The surface this binder covers is mostly helical and rich in nonpolar side chains, with an exposed tryptophan, adjoining loops and a few charged residues. It belongs to a type VII secretion target from Micromonosporaceae, and the binder is a helical minibinder of 87 residues. All structures and binding outcomes here come from a model, and none is measured.

Target sequence: MTLKAAIDALHTDATTWDETSGVLSRAAEEANALTLTEGQLSWASRPTGLLDTYAEIQAKVGALLAQGAQTHAELARTLDQVATAYERDDEQAAARLGGVWDVRD

Starting binder: SEEEPIAELLKDFSDEVVALVILNLQLIEQGISSEAGQAVVSIFLNDEDEEVREAAELLYEYFATEDPDPDDAEEFVEEAFEELRSQ

In the starting complex, binder helix 1 lies against target W43, helix 2 runs across target L50, T53, Y54 and L34, and helix 3 covers target K60, V61, L64 and L65. Each design makes replacements in the parent sequence, the best binder so far, and is compared with it.

Predicted binding affinity following E16→K + L25→F + A39→V turns out lower. The lysine keeps the contact with target T53, and the valine reaches target L24 and L65. The phenylalanine, however, loses leucine's hold on target W43, a plausible cost that these combined changes cannot isolate.

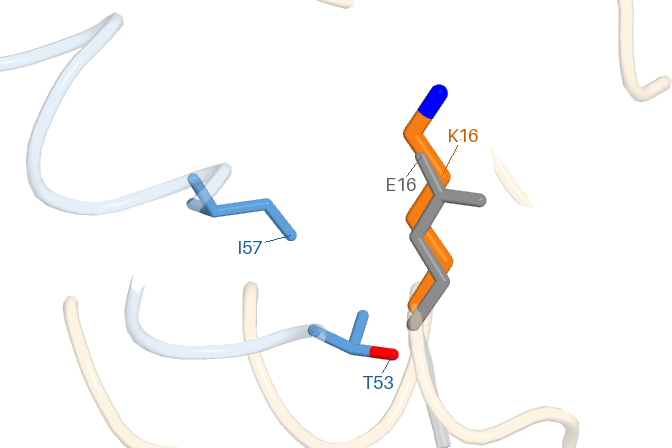
E16→K near target T53 and I57, with the old side chain gray, the new one orange and target residues blue. The close-ups each come from a single predicted structure, whose polar contacts are dashed; the text counts only contacts that most of the models share.

All told, the S33→W + E35→Q + I43→Y variant is predicted to bind more weakly. The tryptophan finds no steady partner, and the glutamine only grazes target L24. Binder I43 lies against target K60, V61 and L64, whereas tyrosine retains only K60, suggesting that its large ring fits this nonpolar patch poorly.

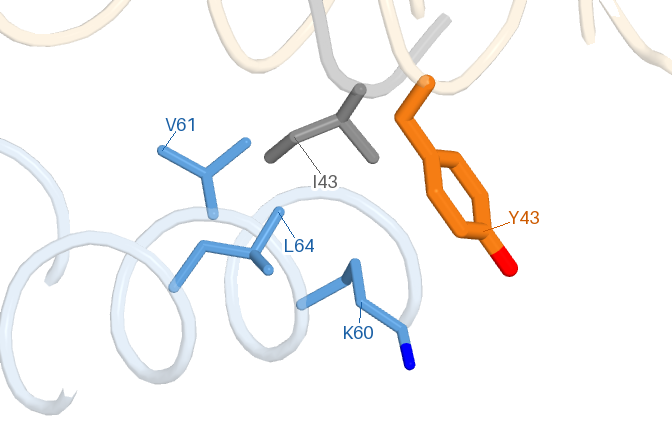
I43→Y beside target K60, V61 and L64.

After E4→A + E16→Y + Q30→Y, the modelled affinity is lower. Binder Y16 adds target I57 to its T53 contact, and Y30 settles against target L34. The alanine gives up a faint touch on target W43, and binder L25 also leaves that tryptophan. The added aromatic contacts apparently do not compensate.

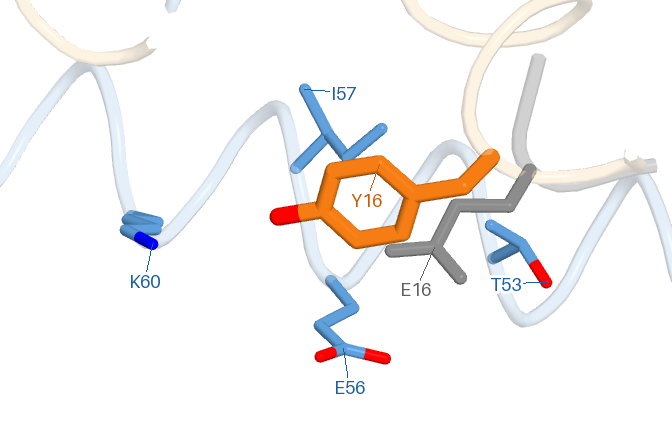
E16→Y with target T53, E56, I57 and K60.

As for I6→Y + L20→W, the binder is expected to hold the target more loosely. The new tryptophan rests on target I57, but the tyrosine loses isoleucine's contact with target W43, as does binder L25. Two aromatic rings can stack, but only if the backbone positions them suitably.

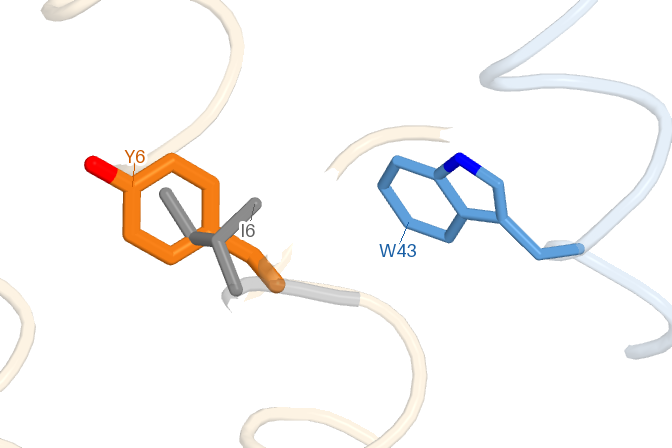
I6→Y beside target W43.

Predicted affinity following I43→V turns out about the same. Valine, one carbon smaller, keeps target K60 and L64 and lets go of V61, so that contact seems dispensable here. The starting binder remains the parent sequence.

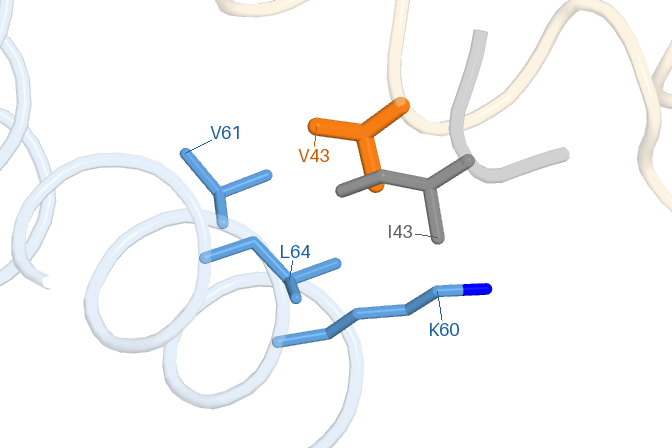
I43→V with target K60, V61 and L64.

Taken together, A7→E + L23→E + E35→G give much weaker predicted binding. The model cannot place this variant reliably, so we reason from the old contacts. Binder A7 sits against target W43, and L23 against target Y54, I57 and V61. Burying carboxylates at such sites is probably costly, and glycine may also destabilize helix 3.

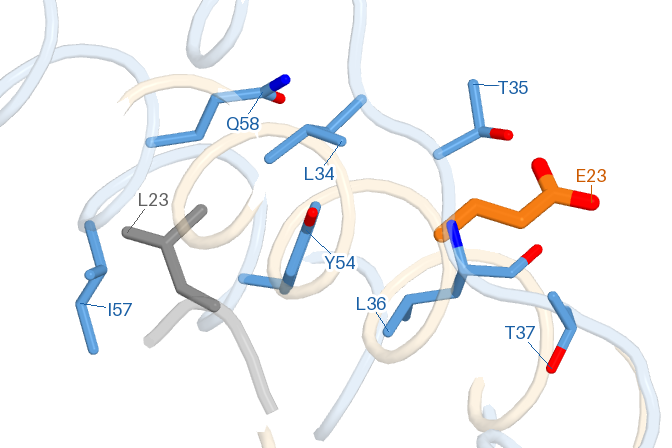
L23→E, overlaid on the parent's pose, near target L34, Y54 and I57.

After I6→V + L23→Y, the computed affinity is lower. The shorter valine only brushes target W43. The tyrosine keeps leucine's partners and adds target A31, L34 and Q58, while binder D15 loses target T53 and I22 loses target Q40. Its bulk may disturb the seating of helix 2.

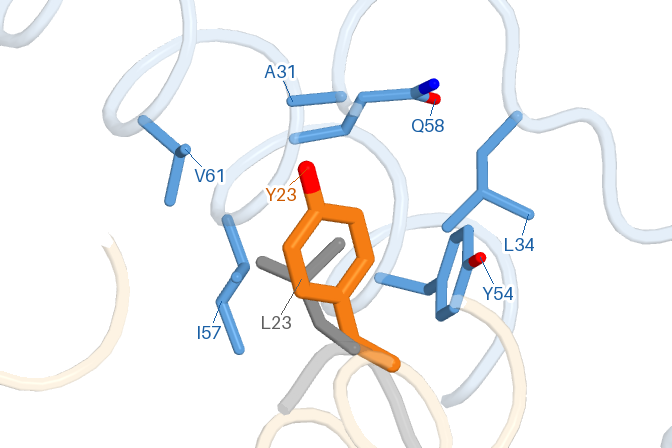
L23→Y among target A31, L34, Y54, I57, Q58 and V61.

With I6→M + A19→I + V40→W, the modelled grip on the target is looser. Methionine still meets target W43, and tryptophan still meets target V61 and L65. Binder I19 adds target L50 and I57, but its neighbours D15 and E16 lose target T53. Larger side chains may be propping the surfaces apart.

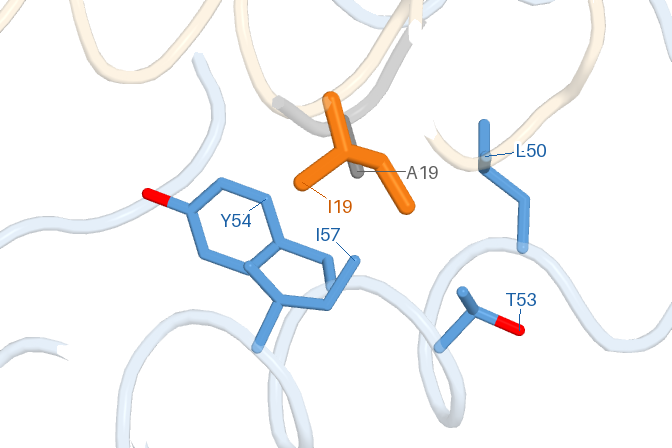
A19→I with target L50, T53, Y54 and I57.

Binding affinity following K11→E + L23→Y + E35→Q is predicted to fall. Position 11 trades a hydrogen bond to the target S42 backbone for a backbone hydrogen bond with target R46, and Q35 meets target V23. Tyrosine again spreads widely, while binder L25, Q26 and L27 lose target W43, Y54 and A31, respectively. This supports the idea that it crowds the site.

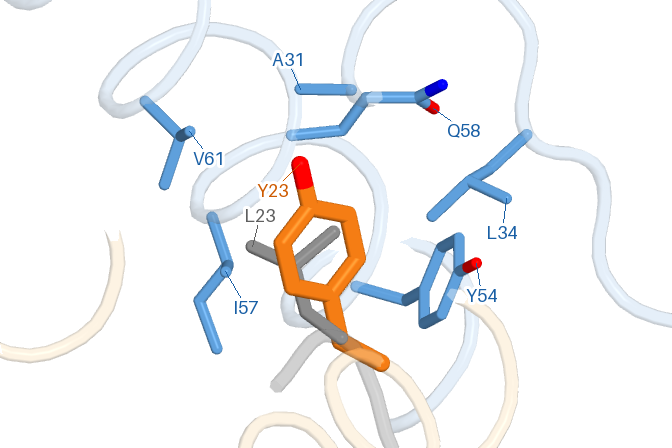
L23→Y in this design, with target A31, L34, Y54, I57, Q58 and V61.

All told, the Q26→E + A36→S variant is predicted to bind more strongly. Binder E26 lies against target L34 and L36, giving up glutamine's hydrogen bonds to target T35, Q40 and Y54. Serine makes firmer contact with target A27, and binder L10 and F13 gain backbone hydrogen bonds to target R46. Those bonds also appear in weaker designs, so the contacts do not fully explain the gain. This becomes the parent sequence.

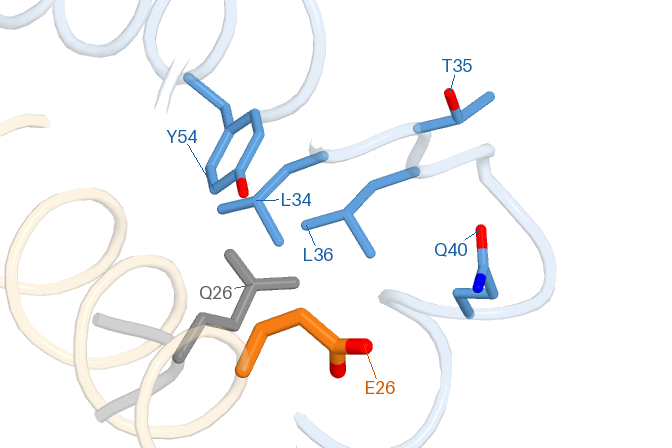
Q26→E with target L34, T35, L36, Q40 and Y54.

After I43→V in this new background, the predicted affinity is higher. Valine again releases target V61, keeping K60, L64 and L65, while binder A19 gains target I57 and A39 gains target L65. The smaller side chain may let the helices settle closer. The same replacement was neutral earlier, so its value depends on context. It is carried forward.

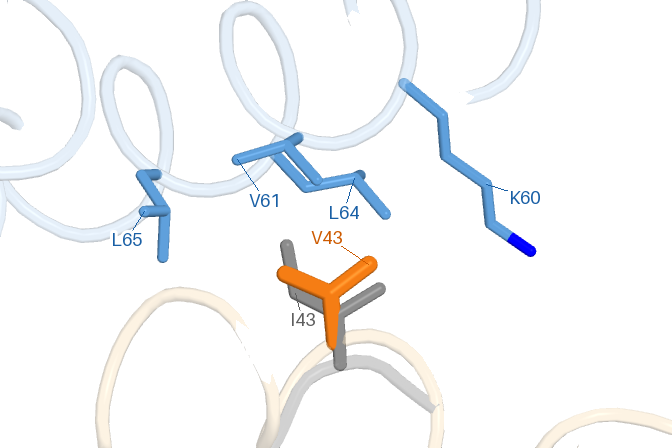
I43→V with target K60, V61, L64 and L65.

As for F13→V + D15→M + E35→F, the expected binding is far looser. Position 13 loses its backbone hydrogen bond to target R46. Methionine exchanges aspartate's salt bridge with that arginine for contacts with target P47 and L50, and F35 stays on target V23. Losing both links to R46 may matter, and β-branched valine may reshape the binder's loop.

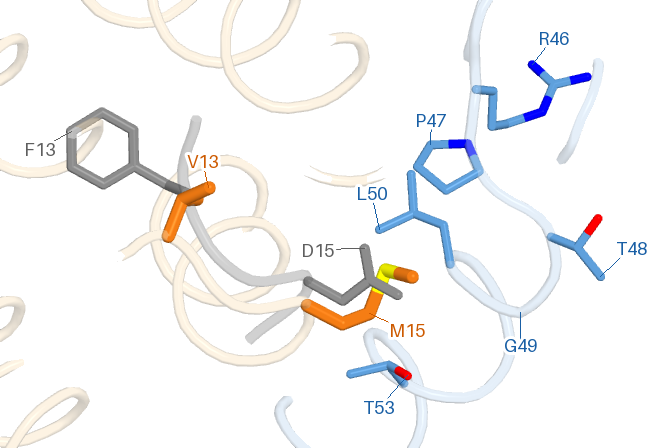
D15→M + F13→V near target R46, P47, L50 and T53.

Computed affinity following L23→N + L27→S + F44→R turns out far lower. No dependable arrangement of the complex emerges. In the parent sequence, the leucines cover target L34, Y54 and E30, and F44 covers target I57, K60 and V61. Polar replacements presumably remove too much hydrophobic surface, and arginine may also repel target K60.

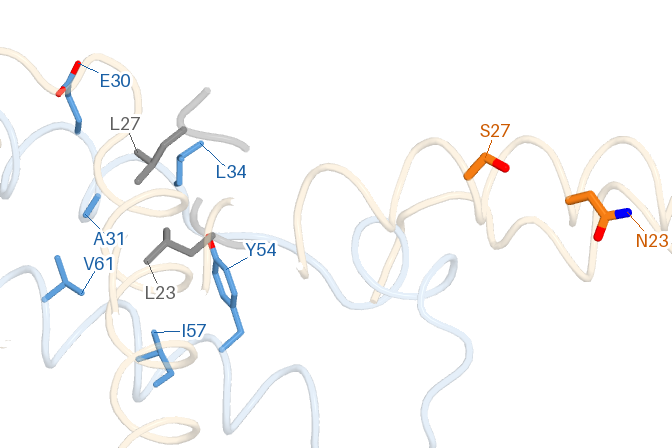
L23→N + L27→S, overlaid on the parent's pose, near target E30, L34 and Y54.

On its own, V40→F is predicted to weaken binding greatly. Phenylalanine keeps target V61 and reaches A31, but binder A19 loses target I57 and A39 loses target L65, the very contacts gained with V43. The ring probably acts as a wedge, which also fits the earlier design carrying W40.

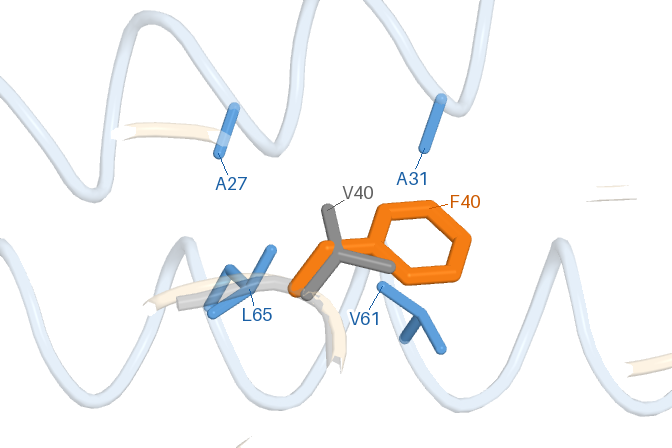
V40→F with target A27, A31, V61 and L65.

After K11→R + F44→L, the modelled affinity is about the same. Arginine, like lysine, only skims target S45 and R46. Leucine keeps target K60 and V61 but loses I57, which binder E16 picks up. Position 44 seems to tolerate a smaller hydrophobic residue, but neither replacement is kept.

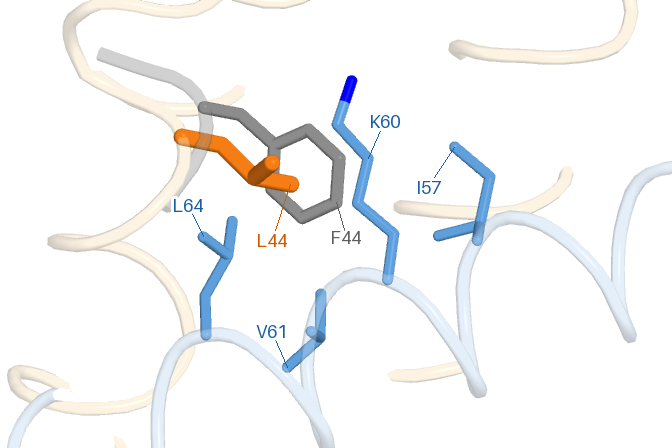
F44→L with target I57, K60, V61 and L64.

With E3→R + D15→L + I32→A, the binder is expected to hold the target more tightly. Arginine creates a contact with target W43, where a cation can interact favorably with the ring, and binder L25 returns to that tryptophan. Leucine gives up the salt bridge but nestles against target R46, G49, L50 and T53, while position 32 remains peripheral. The salt bridge is thus dispensable, which points to F13→V or E35→F as possible causes of the earlier drop. All three replacements enter the parent sequence, with the credit undivided.

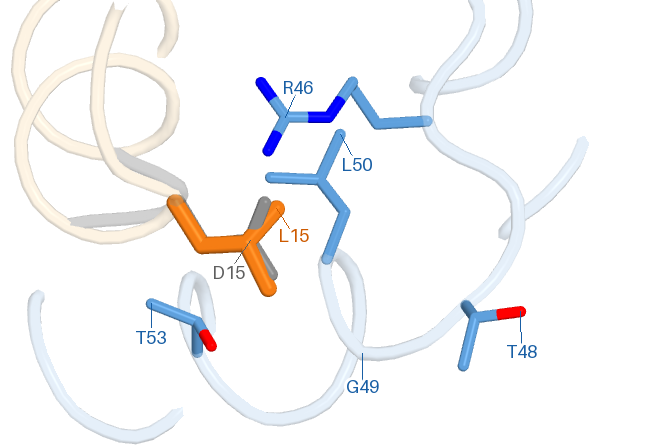
D15→L with target R46, T48, G49, L50 and T53.

Predicted affinity following Q30→M turns out essentially unchanged. Methionine keeps target L34 and adds E30, but extra nonpolar surface seems to offer little here. The parent sequence keeps glutamine.

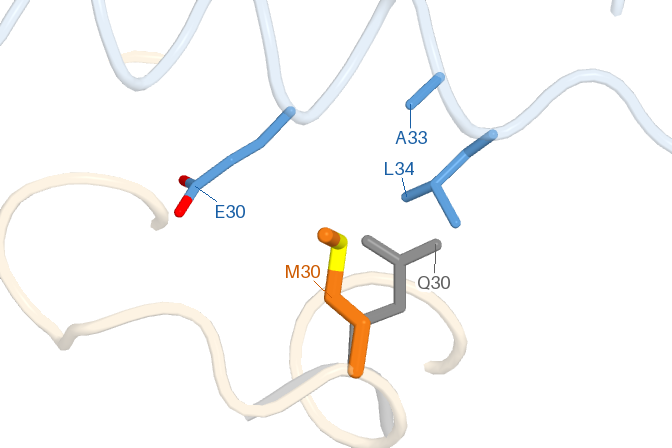
Q30→M with target E30, A33 and L34.

All told, the E16→L + Q30→F variant is predicted to bind much more weakly. The binder shifts on the target: L16 now grazes target L64 instead of T53 and I57, and F30 trades target L34 for E30. Binder I6, A7 and L10 lose target W43, A44 and R46, respectively. The added hydrophobic groups may favor a placement that sacrifices helix 1.

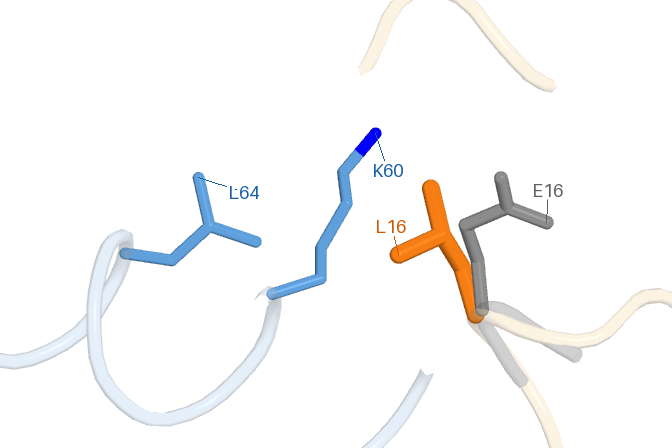
E16→L near target K60 and L64, with the parent overlaid on the variant's pose.

The best design carries E3→R + D15→L + Q26→E + I32→A + A36→S + I43→V. It is predicted to bind far more strongly than the starting binder, with a confidently modelled interface.

Final binder: SEREPIAELLKDFSLEVVALVILNLELIEQGASSESGQAVVSVFLNDEDEEVREAAELLYEYFATEDPDPDDAEEFVEEAFEELRSQ

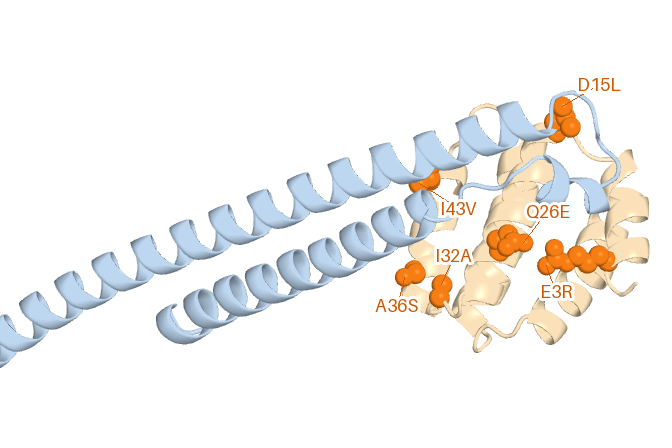
The final complex, with the target pale blue, the binder pale orange and the replaced side chains as orange spheres.

The predictions favor a binder that surrounds target W43 with aliphatic side chains at positions 6, 7, 22 and 25, joined by arginine at 3. Target R46 is held through backbone hydrogen bonds from binder L10 and F13, with L15 alongside. Along helix 2, binder A19, L23 and L27 cover the stretch formed by target T53, Y54, I57 and L34, and E26 meets target L34 and L36.

On helix 3, the predictions favor compact residues: binder S36, which hydrogen-bonds to target E30, and V40 and V43 against target V61, K60, L64 and L65. Position 44 takes phenylalanine or leucine, and binder D47 forms a salt bridge with target K60.

The clearest thing to avoid is an aromatic ring at binder position 40. Designs with polar residues at 23, or aromatic replacements at 6, 16, 23, 25, 30 or 43, also have weaker predicted binding, though always alongside other changes. Overall, the model prefers a close fit of modest nonpolar side chains to added bulk.